Editing a nanobody against an OmpA-like domain

The target is an OmpA-like domain-containing protein from Pseudomonadota: MVLIGFTDAQGARAANVTLSQQRAQIIADELRRRGVQVQSVMGLGPDLPVTSNDTEEGRDKNRRVEVWLRQRL

The starting nanobody, numbered sequentially along the chain like the target, is: QVQLQESGGGLVQAGDSLRLSCTTSGSTSSIFATGWFRQAPGEEREFGASITSGGSTNYADSVKGRFTISRDNAKNTVYLQMNSLKAEDTAVYYCAAFLRGSSGSNKSYFYWGQGTQVTVSS

All structures and outcomes here come from computational prediction, and real binding may differ.

1. We begin in the binder's CDR3 with S103G, S108R, Y109L and Y111N. S103 makes no lasting contact, S108 rests on target W68 and pairs backbones with target L69, Y109 touches target Q71, and Y111 touches target Q71 and L73. Does the binder become less sticky? Prediction: no, stickier. R108 keeps the backbone pairing and adds a salt bridge to target E66, while binder R100 loses its own. L109 adds target L69, N111 hydrogen-bonds to target R70, and G103 stays free. These new contacts probably share the credit. This design becomes the parent for further edits.

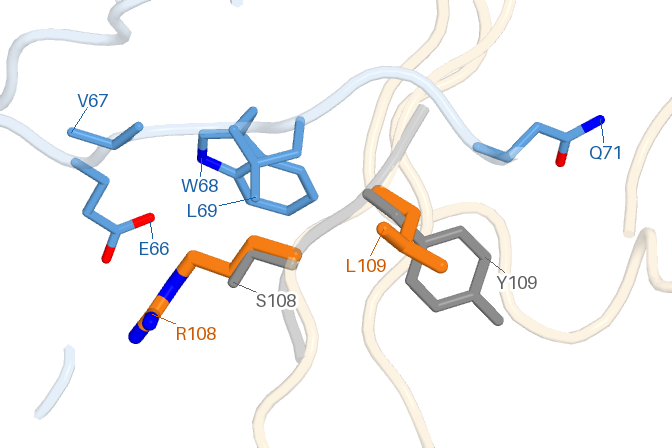
S108R and Y109L near target E66, W68, L69 and Q71, with old side chains gray, new ones orange and target residues blue. The close-ups each come from a single predicted structure, whose polar contacts are dashed; some don't hold up in repeat predictions, and the text doesn't count them.

2. Next come T52W, N58R, L109F and F110D. In CDR2, T52 touches target D47 and L48, and N58 hydrogen-bonds to target R13 and D47. L109 meets target L69 and Q71. F110 lies against target M1, V2, W68, L69 and R70, pairing backbones with L69 and Q71. Would the grip tighten or loosen? Prediction: it loosens greatly. No reliable complex emerges, so the parent stays. Plausibly, aspartate is costly to bury in a largely greasy site, and R58 may repel target R13.

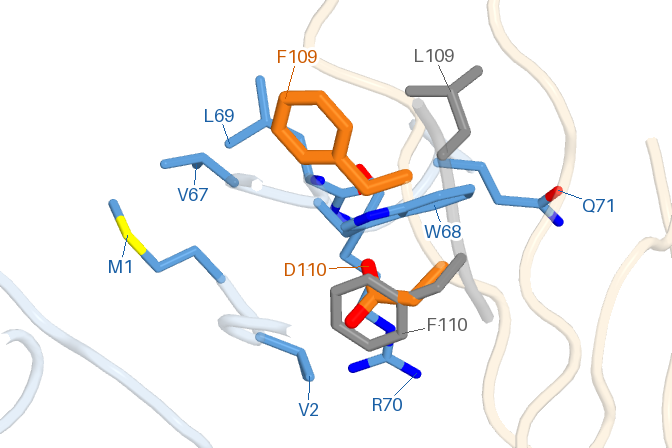
F110D and L109F near target M1, V2, W68, L69 and Q71.

3. Consider S53F, T57W, F98V and L109Y. S53 grazes target L48 and T57 grazes target R13. F98, in CDR3, covers target V2, I4, M42 and W68, while L109 meets target L69 and Q71. Are these edits affinity-enhancing or affinity-reducing? Prediction: strongly reducing. The binder shifts, and of those target partners V98 keeps only W68 and Y109 only L69. Neither F53 nor W57 finds a partner. Valine is probably too short to span this hydrophobic face of the target's strands.

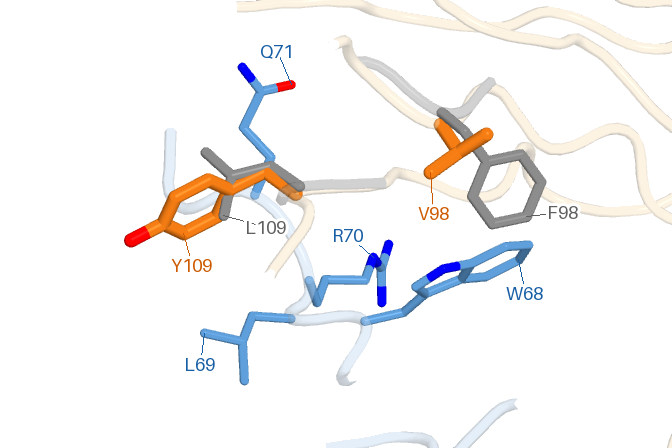
F98V and L109Y near target W68, L69 and Q71.

4. Now take F32L, S56G and F98V. F32, in CDR1, leans on target L48 and W68, S56 brushes target R13 and D47, and F98 covers the strand face. How does affinity change? Prediction: it probably falls a long way. The binder again shifts, L32 and G56 make no lasting contact, and V98 reaches only target W68. Trading both rings for smaller side chains likely leaves the hydrophobic surface poorly covered.

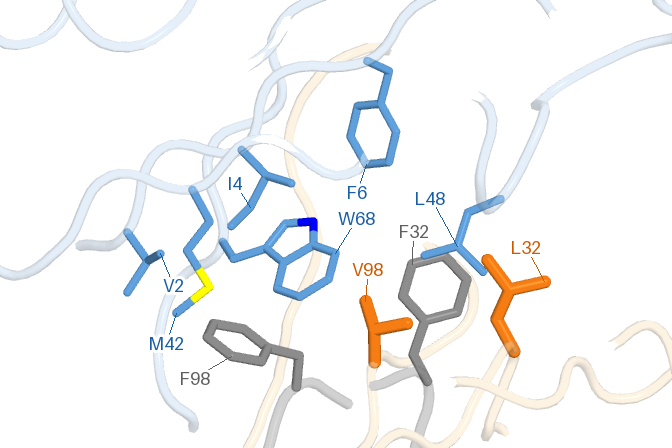
F98V and F32L near target V2, I4, M42, L48 and W68.

5. Suppose we make F32Y, T52G and F110Y. F32 touches target L48 and W68, T52 touches target D47 and L48, and F110 sits between target V2 and W68. True or false: this design and the parent bind about equally? Prediction: false, this design binds worse. Both tyrosines keep the old contacts, while G52 loses threonine's. That loss may be the cost, as may an added hydroxyl in nonpolar surroundings.

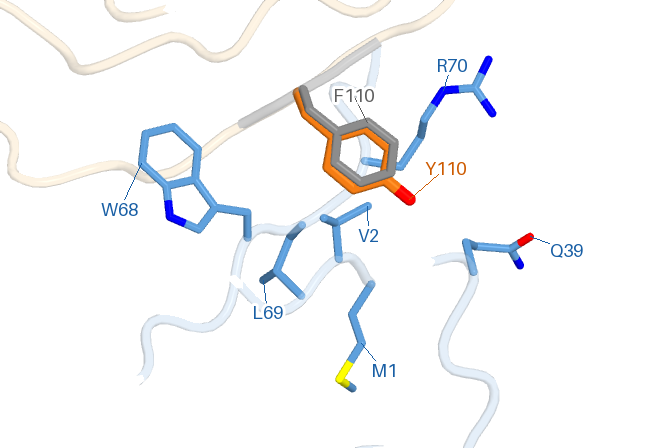
F110Y near target M1, V2, W68, L69 and R70.

6. The edits here are S56A, F98L and R100Y. S56 lightly touches target R13 and D47, F98 spans target V2, I4, M42 and W68, and R100 skims W68. How does this design stack up against the parent? Prediction: far behind it. A56 and Y100 hold nothing steadily, and L98 retains only target W68. Leucine is hydrophobic too, which suggests that the breadth of the ring matters.

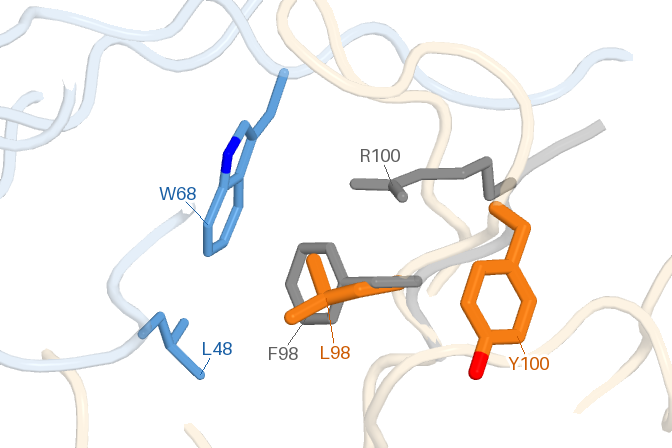
F98L and R100Y near target L48 and W68.

7. Try N58F, F110E and N111Q. N58 hydrogen-bonds to target R13 and D47, F110 nestles against target V2 and W68, and N111 hydrogen-bonds to target R70. Does stickiness drop? Prediction: yes, sharply. The binder cannot be placed with confidence. As in design 2, an acid at 110 seems ill suited to its greasy neighbours, and phenylalanine at 58 cannot make asparagine's hydrogen bonds.

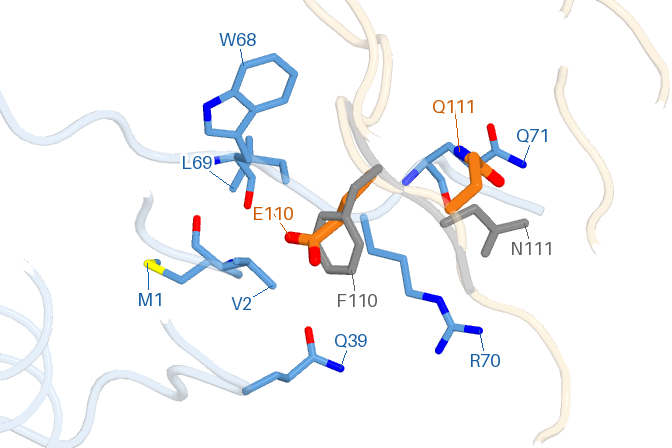
F110E and N111Q near target V2, W68, R70 and Q71.

8. Turn to N58M, R108H and F110Y. N58 bonds to target R13 and D47 and touches target V17, R108 forms the salt bridge with target E66, and F110 lies by target V2 and W68. Is the grip tighter or looser? Prediction: looser. M58 touches target V17 and L44 but gives up the hydrogen bonds. H108, shorter and mostly uncharged, stays against target E66 without the salt bridge. Y110 keeps its contacts, so the lost polar interactions are a likely cause, though its hydroxyl may contribute.

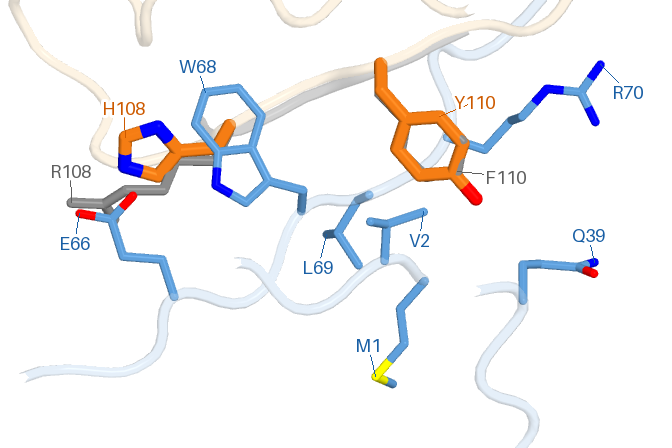
F110Y and R108H near target V2, E66, W68 and R70.

9. What about T57I, F98Y, R100K and L109F? T57 and R100 only brush target R13 and W68, respectively. F98 covers the strand face, and L109 meets target L69 and Q71. Do the edits enhance or reduce affinity? Prediction: they reduce it greatly. No trustworthy binding arrangement appears, so contacts cannot settle why. A hydroxyl at 98 may fit badly among nonpolar side chains, or F109 may crowd its site.

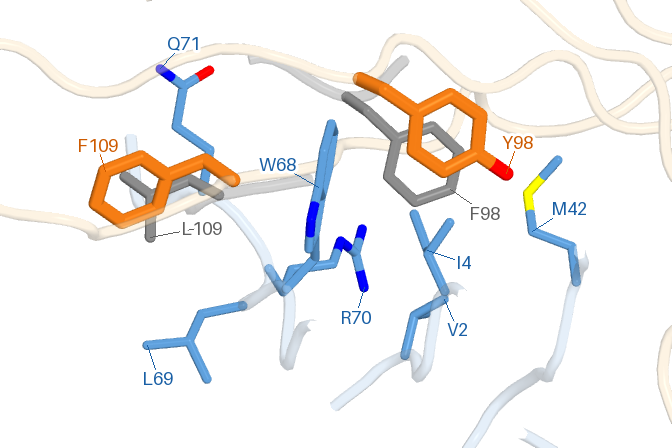
F98Y and L109F near target V2, I4, M42, W68 and L69.

10. Take N58E, F98H and L109I. N58 bridges target R13 and D47, F98 rests on target V2, I4, M42 and W68, and L109 touches target L69 and Q71. What happens to affinity? Prediction: it probably drops steeply. The complex is too uncertain to read. Histidine offers a smaller, polar ring to a hydrophobic patch, and E58 could bring a negative charge close to target D47. Either might contribute.

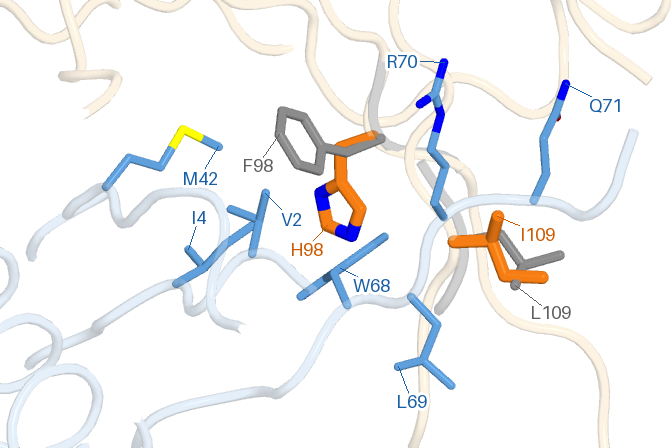
F98H and L109I near target V2, I4, M42, W68 and L69.

11. Now we make F32P, S50A, R108Y and F110L. F32 leans on target L48 and W68, S50 in CDR2 skims target M42 and L44, R108 pairs with target E66, and F110 fills the space by target V2 and W68. True or false: binding stays about the same? Prediction: false, it is far worse. No dependable complex forms in the model. Losing two rings and a salt bridge together could explain this, and proline may distort CDR1.

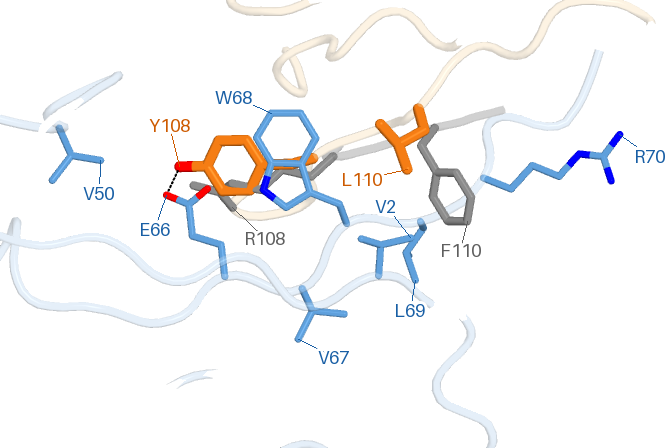
F110L and R108Y near target V2, E66, W68 and R70.

12. Consider F32H, T52S and S56E. F32 contacts target L48 and W68, T52 contacts target D47 and L48, and S56 grazes target R13 and D47. Where does this design stand against the parent? Prediction: roughly level. H32 keeps only target L48, and S52 loses its contacts. E56 gains a salt bridge to target R13 but sits near the like charge of target D47. Gains and losses may cancel. Design 1 remains the parent.

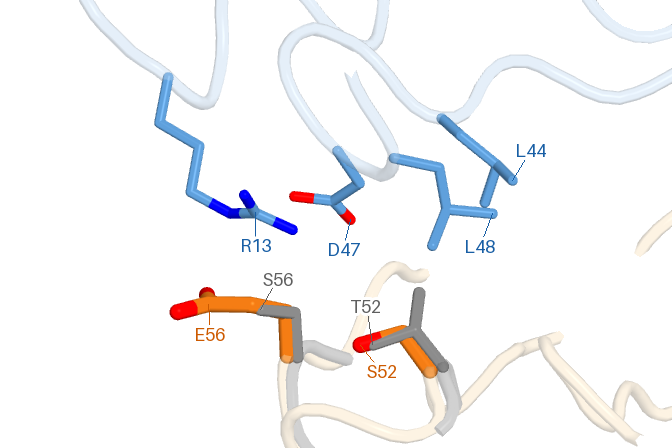
S56E and T52S near target R13, D47 and L48.

13. Next are F32W, F98P and N111V. F32 touches target L48 and W68, F98 covers the strand face, and N111 hydrogen-bonds to target R70. Is this binder less sticky? Prediction: yes, much less. Its position on the target is left unresolved. Proline removes the aromatic ring and constrains the backbone, while valine's side chain cannot hydrogen-bond, so both are reasonable suspects.

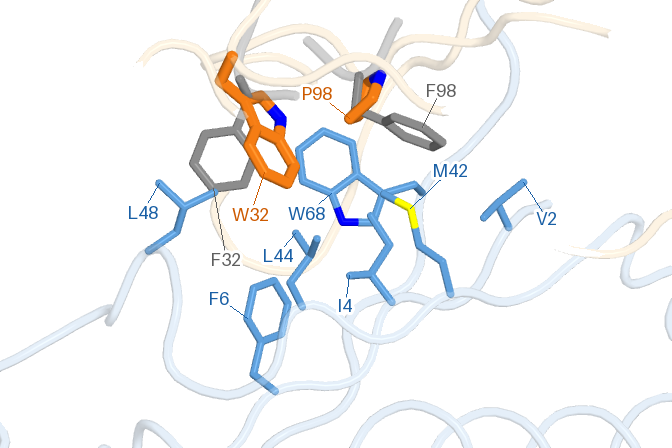
F32W and F98P near target V2, I4, M42, L48 and W68.

14. Suppose we combine R108G, F110W and N111Y. R108 holds target E66 and W68, F110 lies against target M1, V2 and W68 through R70, and N111 bonds to target R70. Would the grip tighten or loosen? Prediction: it loosens markedly. The model offers no credible placement. All these edits fall in the stretch that pairs with the target's backbone. Glycine discards the salt bridge, and tryptophan may be too large for the site.

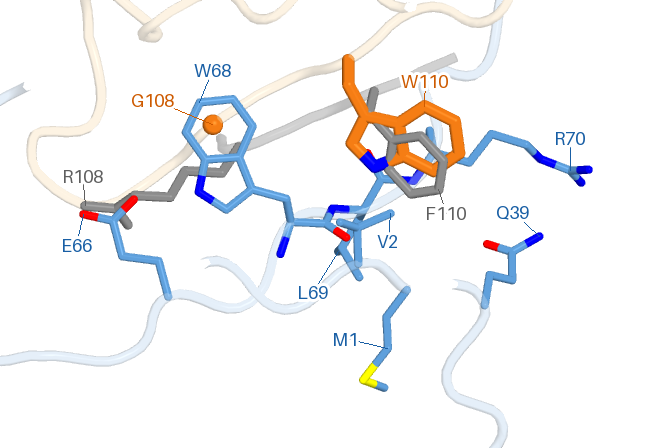
F110W and R108G near target V2, E66, W68 and R70.

15. Now try G54R, S56G and N106G. G54 in CDR2 and N106 in CDR3 have no lasting partners, and S56 brushes target R13 and D47. Are the edits affinity-enhancing or affinity-reducing? Prediction: enhancing. R54 reaches target L48, G56 still brushes the same residues, and G106 stays free. Binder F32 also picks up target F6, and binder T52 picks up target L44. Arginine's long side chain may add useful packing, and the glycines may help the loops settle. This design becomes the parent.

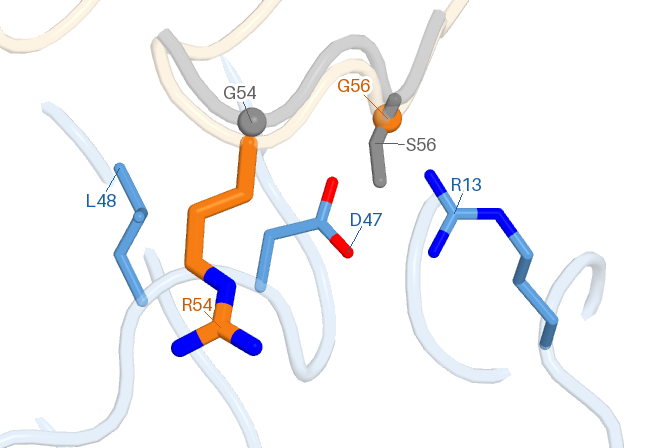
S56G and G54R near target R13, D47 and L48.

16. Take S50I, N58E, R108M and F110I. S50 skims target M42 and L44, N58 hydrogen-bonds to target R13, R108 pairs with target E66, and F110 contacts target M1, V2, W68, L69 and R70. How does affinity change? Prediction: it probably falls greatly. I50 meets target M42 and E58 forms a salt bridge with target R13. However, M108 loses the E66 salt bridge, and I110 packs against only target V2 and W68. The backbone pairing survives, which suggests it is not enough without well-fitted side chains.

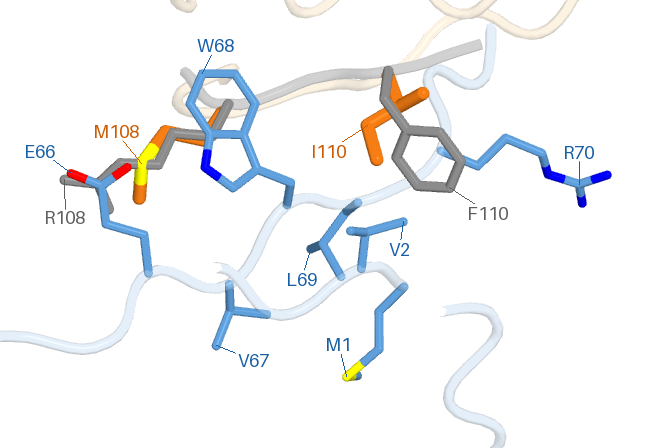
F110I and R108M near target M1, V2, E66, W68 and R70.

17. Consider A33W, S50Y and T57Y. A33 in CDR1 and S50 both just graze target M42 and L44, while T57 has a backbone hydrogen bond with target R13. True or false: this design and the parent bind about equally? Prediction: false, this design binds far better. W33 lies against target I4 and L48. Y50 covers target L44, D47 and L48 and hydrogen-bonds to D47. Y57 has no lasting contact, and binder F32 loses its partners. The rings at 33 and 50 likely fill space that the small residues left open, though their separate shares are unknown. This design becomes the parent.

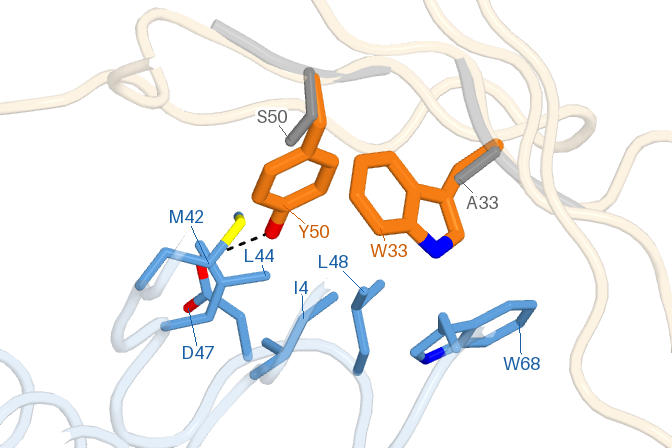
S50Y and A33W near target I4, M42, L44, D47 and L48.

18. Turn to L99N, R108G and N111F. L99 brushes target W68 and Q71. R108 pairs with target E66, near the like charge of target R64, and N111 hydrogen-bonds to target R70. How does this design compare with the parent? Prediction: it falls far behind. No convincing complex is found. The new side chains can make neither the salt bridge nor that hydrogen bond, and glycine may leave CDR3 too flexible. The parent stays.

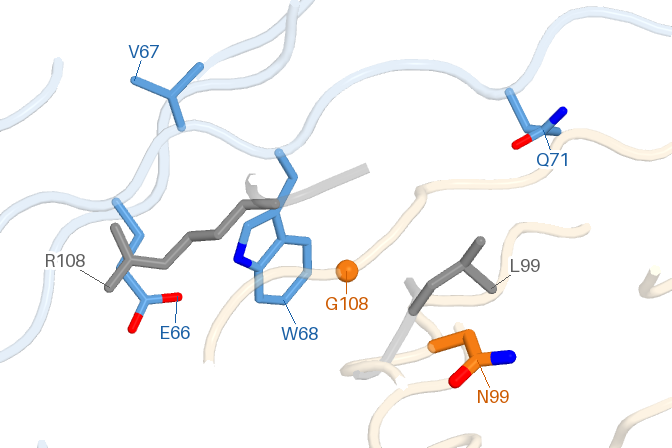
R108G and L99N near target E66, W68 and Q71.

The best overall is design 17, predicted to bind far better than the start. It carries A33W, S50Y, G54R, S56G, T57Y, S103G, N106G, S108R, Y109L and Y111N: QVQLQESGGGLVQAGDSLRLSCTTSGSTSSIFWTGWFRQAPGEEREFGAYITSRGGYNYADSVKGRFTISRDNAKNTVYLQMNSLKAEDTAVYYCAAFLRGSGGSGKRLFNWGQGTQVTVSS

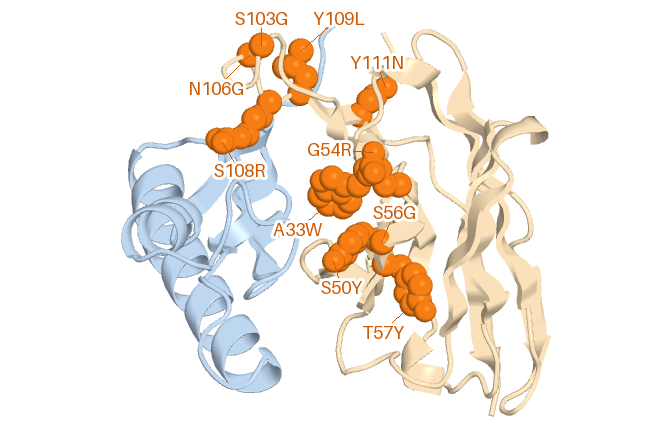
The final complex, with the target pale blue, the binder pale orange and side chains that differ from the start as orange spheres.

What does this target want from a binder? Since edits always come in groups, each preference is an inference. The predictions favor a CDR3 that pairs backbones with target L69 and Q71 and sets phenylalanines at binder positions 98 and 110 against target V2 and W68. Around these they favor arginine at 108 for target E66, leucine at 109 for target L69 and asparagine at 111 for target R70.

On the neighbouring surface, they favor tryptophan at binder position 33 against target I4 and L48, tyrosine at 50 to cover target L44 and L48 and bond to D47, and asparagine at 58 beside target R13 and D47. The unedited framework also contributes, with binder F37 and F47 on target M42 and binder E44 paired with target R32.

The predictions argue against smaller, more polar or bulkier replacements at 98 and 110, and against giving up the charge at 108 or the hydrogen bonding at 58 and 111. They favor keeping those anchors and adding aromatic bulk where small residues such as A33 and S50 fall short of the target's hydrophobic surface.